# Substitutions in a minibinder against a PaaI family thioesterase

Target, a PaaI family thioesterase from Actinomycetota: MPLARNNQIAGVEANPDRVVTIADWRAEYCGSGGVLHGGYLMAMADGTGATLAFINLPSGATTTTIESKTNFFRPVTEGSVTATATLLHKGRSTMVVQTDITNGAGGLVSRTLQTQAVRSPDPSTALPTDPSRTGQTEPTSTAPTTTATATATATQRTTS

Starting binder, 79 residues: SLREARNLAYLAINKMIMENMDILKGGSEEEVAEVYSKLHVLKSFIEKANEEKPRRLGAMVPSMSGEELYEYVLELAKQ

The site centred on a target helix carrying acidic D46, small G47, A50 and T51, and hydrophobic F54 and I55. The binder's first helix lay along it, while its second helix met F54 and the exposed backbone of the following loop and strand, target L57 to T63.

All structures were computed, and each effect on binding was a judgement from a model's assessment of the interface, not a measurement. Each mutant was built on and compared with the current lead, the best design up to then. Residues below are the binder's unless marked as the target's.

## G27→H, H40→Q, K43→L

Together, G27→H, H40→Q and K43→L were predicted to be deleterious and were dropped. In the second helix, Q40 kept the hydrogen bond to the target A61 backbone but stopped packing against target G60 and A61. L43 still touched target F54 but could not replace lysine's hydrogen bonds to the backbone of target F54, I55 and L57, a plausible cost. Loop position 27 made no lasting contact either way.

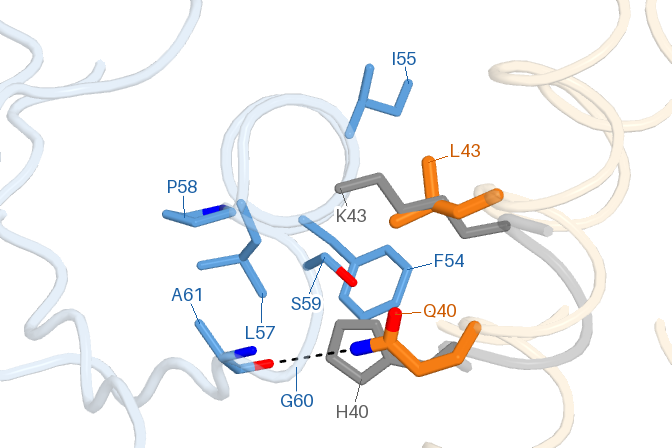
H40→Q and K43→L beside target F54, I55 and L57 to A61, with old side chains gray, new ones orange and target residues blue. Here and below, any dashes link polar atoms that lie close in one sampled model; the text counts only contacts that most of the models share.

## I17→R, L39→K, H40→W

The mutant with I17→R, L39→K and H40→W was predicted to be severely damaging, so the starting design stayed. In the first helix, I17 had covered target A50, T51 and F54. Arginine kept only A50 and formed a salt bridge with target D46, while K25 lost its own. K39 stayed against target F54, and W40 lay along the target loop without histidine's backbone hydrogen bond. Charges around a hydrophobic patch may have been a poor fit.

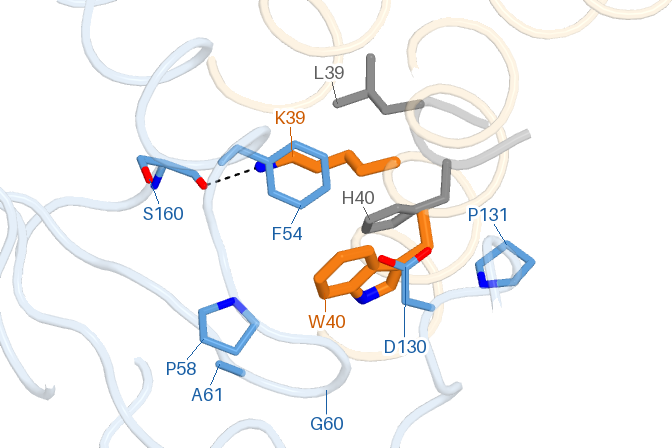
H40→W and L39→K near target F54, P58, G60 and A61.

## N14→L, K25→H

N14→L with K25→H was predicted to be beneficial, and this mutant became the current lead. N14, in the first helix, had hydrogen-bonded to target T51. Leucine instead nestled among target G11, T21 and T51, where the threonine methyl groups probably suited a nonpolar partner. H25 traded lysine's salt bridge with target D46 and hydrogen bond to target T65 for a hydrogen bond to D46. The binder shifted, bringing Y10 onto target P16. Neither substitution could be credited alone.

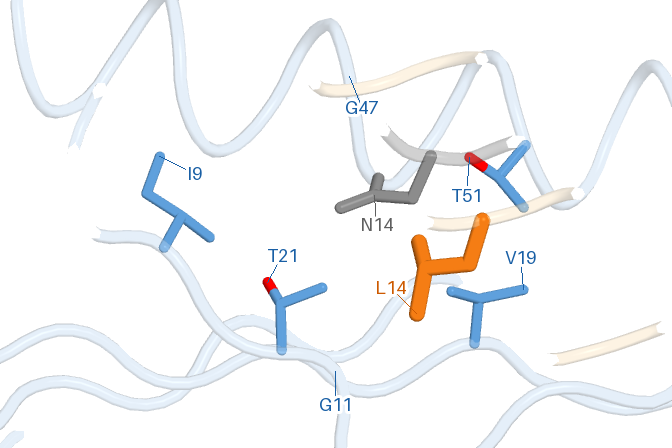
N14→L among target I9, G11, V19, T21, G47 and T51.

## I17→A, E19→P, E47→Y

Combining I17→A, E19→P and E47→Y was predicted to be strongly deleterious, and none was kept. Alanine only grazed target T51, where isoleucine had spanned target A50, T51 and F54. Position 19 remained peripheral, but proline may have strained the first helix. Y47, in the second helix, gained packing on target S59 and a hydrogen bond to the target L57 backbone, apparently too little to compensate.

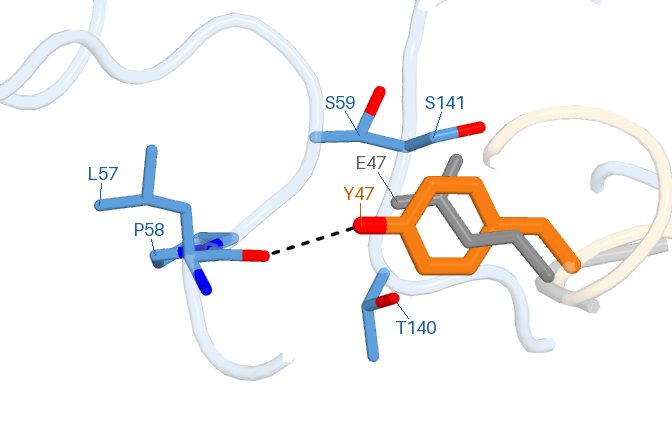
E47→Y near target L57, P58 and S59, with the old binder laid onto the new pose.

## L2→K, Y36→Q, H40→R

The set L2→K, Y36→Q and H40→R was predicted to be advantageous and was carried forward. In the second helix, Q36 gave up target F54 but preserved tyrosine's contact with target T62 and hydrogen bond to the target T63 backbone. R40 still lay against target F54 and G60, without the bond to target A61. Position 2 stayed off the interface. These local changes did not explain the gain, which may have come from a shift that brought N7 onto target N15 and L11 onto target G11 and E13.

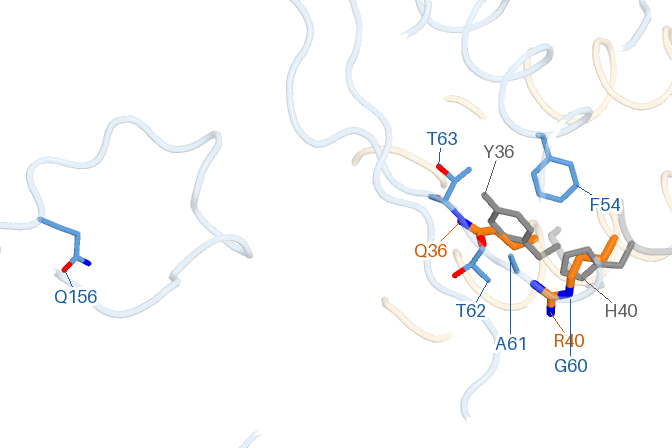
H40→R and Y36→Q beside target F54 and G60 to T63.

## L14→M, L39→A

L14→M and L39→A were predicted to be highly damaging as a pair, leaving the current lead unchanged. Methionine retained leucine's contacts with target T21 and T51 and added target G11, while A39 still reached target F54. The cause was therefore unclear, although the binder moved, separating N7 from target N15 and L11 from target A14.

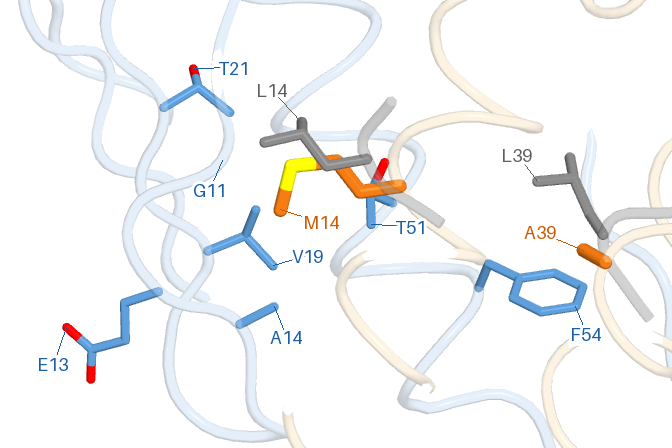
L14→M and L39→A with target G11, T21, T51 and F54.

## E19→L, E47→Y

E19→L plus E47→Y was predicted to be strongly deleterious and was set aside. L19 brushed target A4 to N6, and Y47 rested on target P58 and S59, where the glutamates had made little contact. In the altered pose, however, I17 left target A50 and N7 left target N15. Gains at the rim may have come at the expense of the central fit.

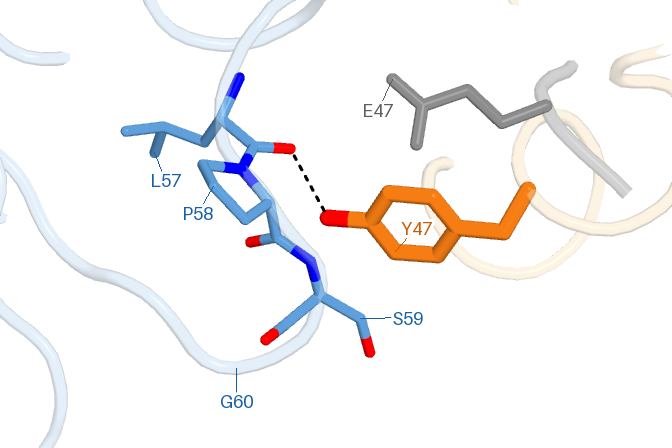
E47→Y beside target L57 to G60, with the old binder superimposed on the new pose.

## I13→V, Q36→Y, R40→H

With I13→V, Q36→Y and R40→H, the effect was predicted to be beneficial, and the mutant took over as the current lead. V13, in the first helix, packed against target F54, which isoleucine had only skimmed. The other substitutions restored the starting residues. Y36 regained target F54 while keeping its bond to target T63, and H40 made hydrogen bonds to the backbone of target G60 and A61 that arginine had lacked. I17 also returned to target F54, so a better enclosure of that ring may have helped.

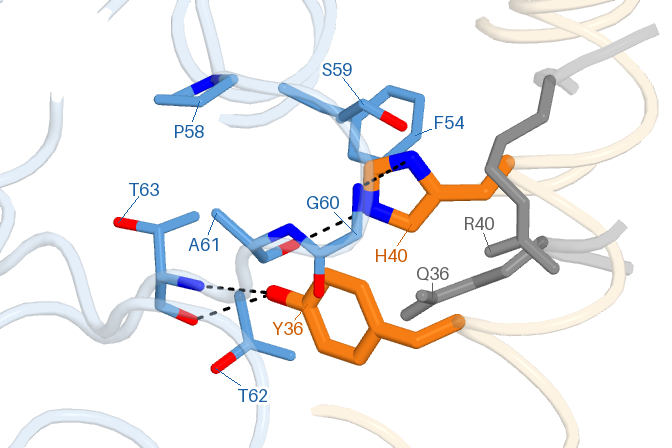
R40→H and Q36→Y with target F54 and P58 to T63.

## N7→D, L14→Q, Y36→I

N7→D, L14→Q and Y36→I were jointly predicted to be very damaging and were discarded. D7 lost asparagine's contact with target N15. Polar Q14 sat only loosely where leucine had packed against target V19, T21 and T51. I36, shorter than tyrosine and lacking a polar group, lost both the packing and the bond to target T63. Any of these losses could have mattered.

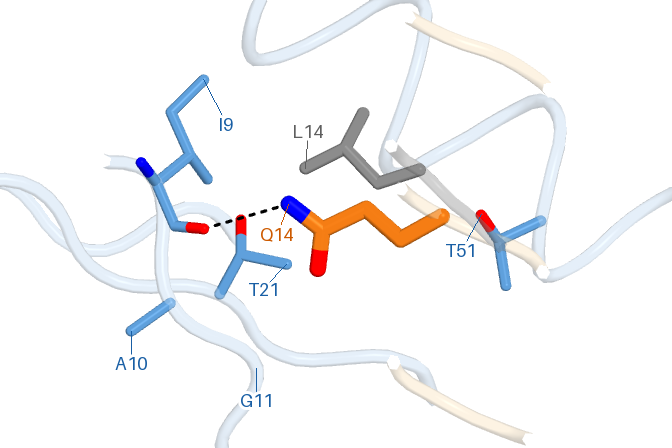
L14→Q near target I9, G11, T21 and T51, with the old binder laid onto the new pose.

## K15→L, I17→S, E29→F

The combination of K15→L, I17→S and E29→F was predicted to be severely deleterious, and the current lead stood. The mutant could not be placed reliably on the target, so its contacts were unknown. Of the original residues, only I17 had made steady contact, making loss of its hydrophobic packing a reasonable suspect.

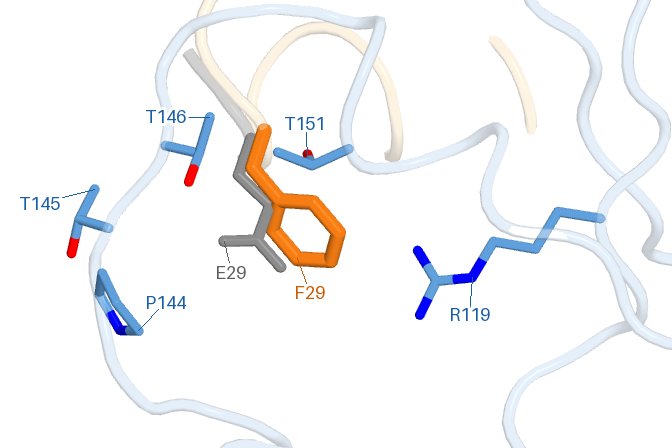
E29→F near target R119 and P144 to T146, with the mutant laid onto the earlier design's pose.

## N7→F, Y10→S, L39→M

Introducing N7→F, Y10→S and L39→M was predicted to be highly damaging, and none was retained. Y10 had bridged target A14, N15, P16 and I55, whereas serine scarcely reached A14. F7 lost the contact with target N15, while M39 stayed on target F54 as leucine had. The early part of the first helix probably lost an anchor.

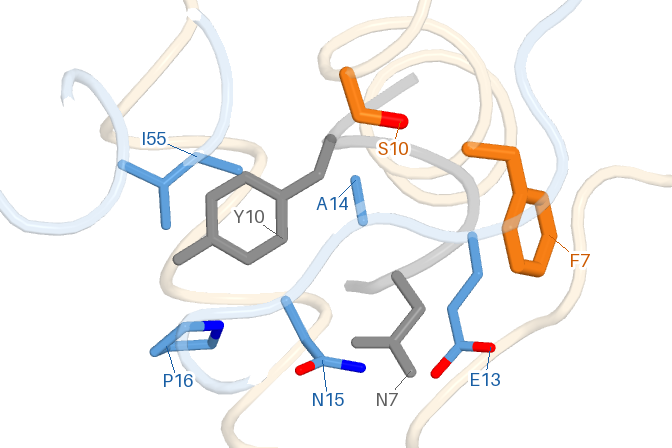
Y10→S and N7→F beside target E13 to P16 and I55.

## L14→V, H25→K, E51→I

L14→V, H25→K and E51→I were predicted to be strongly deleterious and went no further. Valine kept target T51 but lost target V19 and T21, suggesting that it lacked leucine's reach. K25 replaced the hydrogen bond to target D46 with a salt bridge, which did not rescue the mutant. Position 51, in the third helix, stayed clear of the target.

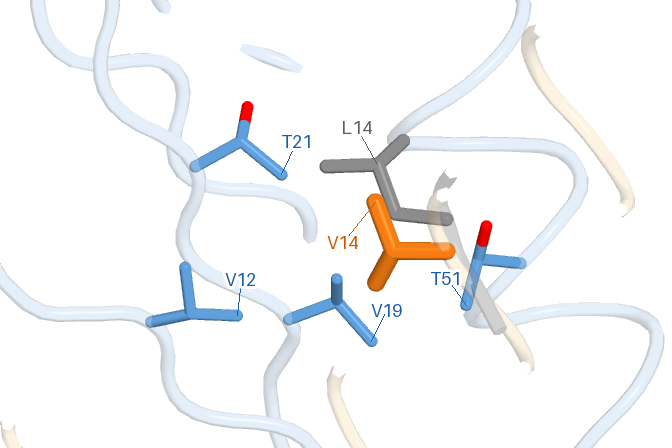
L14→V among target V12, V19, T21 and T51, with the old binder overlaid on the new pose.

## K15→R, I23→P, L24→N

The mutant carrying K15→R, I23→P and L24→N was predicted to be severely damaging and was rejected. None of these positions had held the target steadily, and R15 merely grazed target N7. The effect was probably indirect, since proline and asparagine both favor helices less than the residues they replaced. Farther along the same helix, L11 lost target E13 and L14 lost target V19.

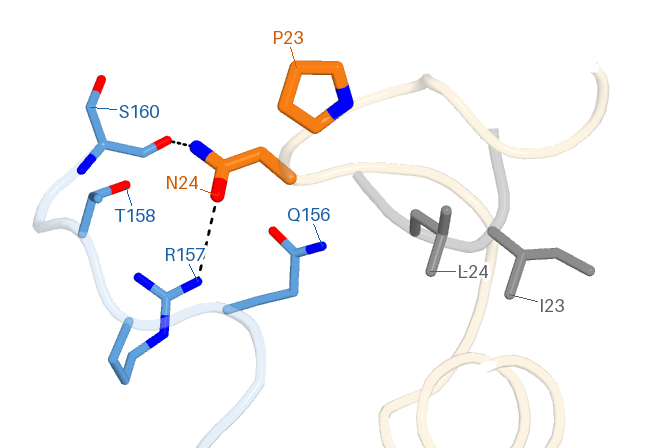
I23→P and L24→N near target Q156 to T158 and S160, with the old binder laid onto the new pose.

## I17→V, M21→G

Pairing I17→V with M21→G was predicted to be highly deleterious, so neither was adopted. Valine held target A50 but lost target T51 and F54, and glycine gave up methionine's packing on target D46 and G47. The shifted binder gained a backbone hydrogen bond between its own L57 and target V12, but this apparently could not offset thinner packing along the target helix.

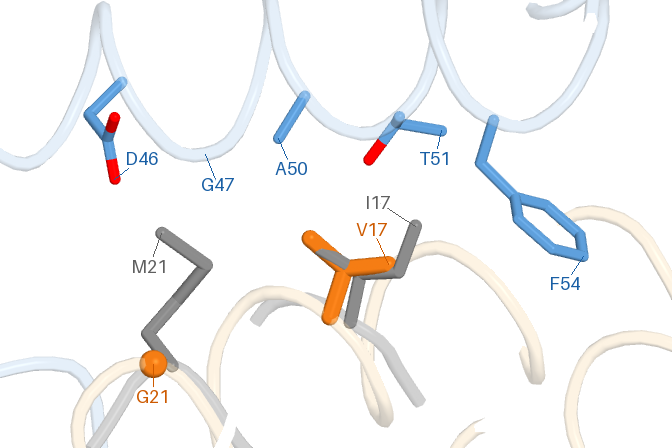
I17→V and M21→G against target D46, G47, A50, T51 and F54.

## V13→S, M18→R, K43→A

V13→S, M18→R and K43→A were predicted to be very damaging together and were not kept. No dependable pose emerged. In the current lead, V13 had touched target F54, M18 had lain against target I9 and G47, and K43 had bonded to the backbone of target I55 and L57. Making nonpolar contacts polar while removing lysine's amine plausibly undermined both helices' hold.

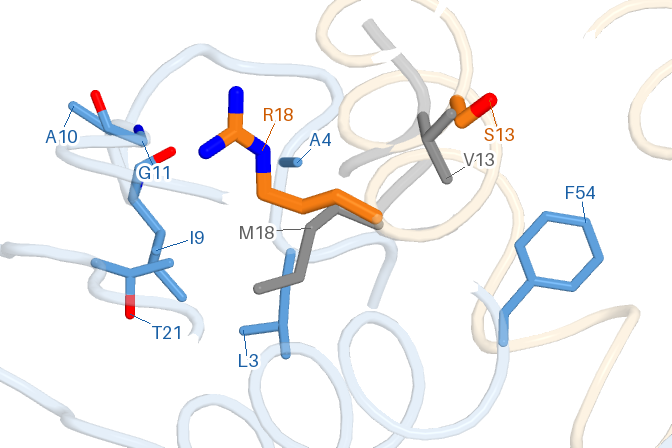
M18→R and V13→S near target I9, G11, T21 and F54, with the mutant overlaid on the earlier design's pose.

## Y10→N, L11→Q

For Y10→N with L11→Q, the effect was predicted to be strongly deleterious, and the current lead remained. N10 gained a hydrogen bond to the target A14 backbone but lost target N15 and P16. Q11 only skimmed the target strand where leucine had packed on G11 and E13. Broad packing seemed to matter more here than an added hydrogen bond.

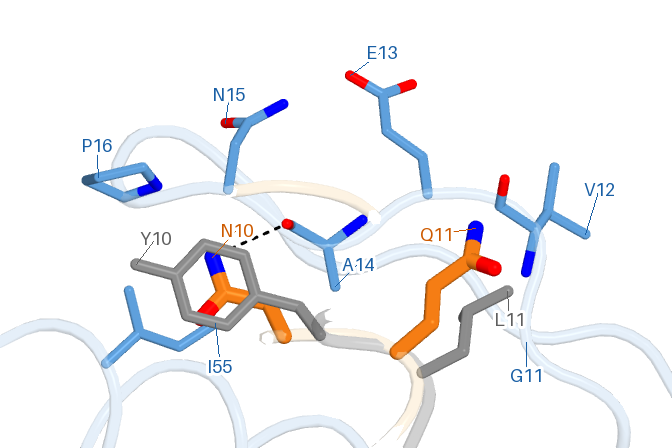
Y10→N and L11→Q alongside target G11 to P16 and I55.

## L39→P, K43→M

L39→P and K43→M were predicted to be severely damaging and were dropped. Both positions still touched target F54, but methionine lacked the amine that had bonded to the backbone of target I55 and L57. Proline may also have distorted the second helix. A new salt bridge between R56 and target E13 did not make up the difference.

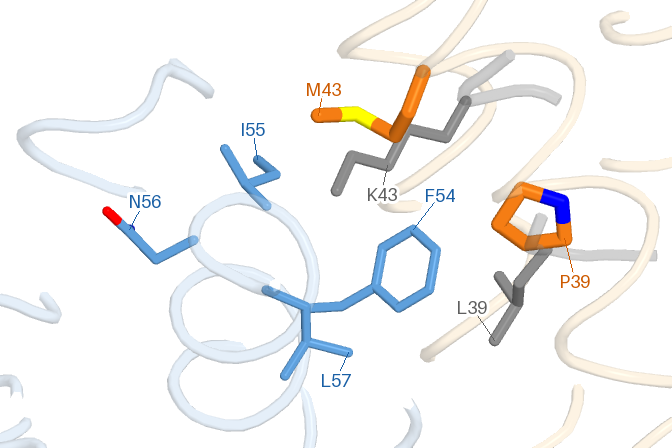
K43→M and L39→P beside target F54 to L57.

## I17→S, G26→H, E29→V

Taken together, I17→S, G26→H and E29→V were predicted to be highly deleterious and were not carried forward. Serine kept only a faint contact with target T51 in place of isoleucine's packing on target A50, T51 and F54. Positions 26 and 29 had little or no contact before or after, so the loss at 17 was the likeliest cause.

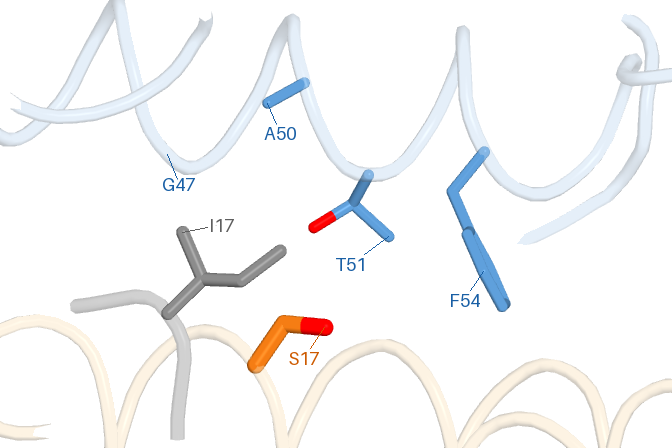
I17→S facing target G47, A50, T51 and F54.

## The resulting design: L2→K, I13→V, N14→L, K25→H

Best design overall: SKREARNLAYLAVLKMIMENMDILHGGSEEEVAEVYSKLHVLKSFIEKANEEKPRRLGAMVPSMSGEELYEYVLELAKQ

Its interface was modelled with confidence, and its substitutions were together predicted to be strongly advantageous over the start.

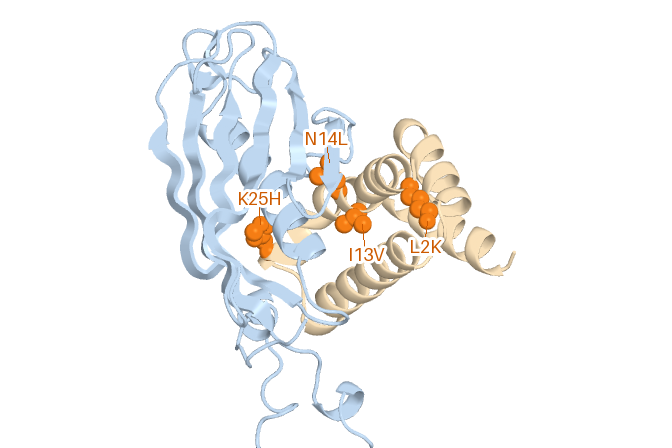
The whole final complex, with the target pale blue, the binder pale orange and side chains that differ from the start as orange spheres.

## What this target wants from a binder

The predictions favored a largely hydrophobic face on the first helix: an aromatic Y10 across target A14 to P16, L11 on the target strand, leucine at 14 reaching target V19, T21 and T51, and isoleucine at 17 over target A50, T51 and F54. M18 and M21 extended this face toward target G47 and D46, where H25 supplied a hydrogen bond.

They also favored surrounding target F54 with aliphatic V13, I17 and L39, and with side chains that both packed and hydrogen-bonded to the target backbone: Y36, H40 and K43. Glutamine at 36 and arginine at 40 appeared in an improved mutant too, so those positions seemed to allow some latitude.

Because substitutions always came in groups, preferences at single positions remained inferences. The predictions went against mutants that shrank or charged position 17, replaced L14 or L39, put small polar residues at 10, removed the amine at 43, placed tyrosine at 47 or introduced proline into a helix.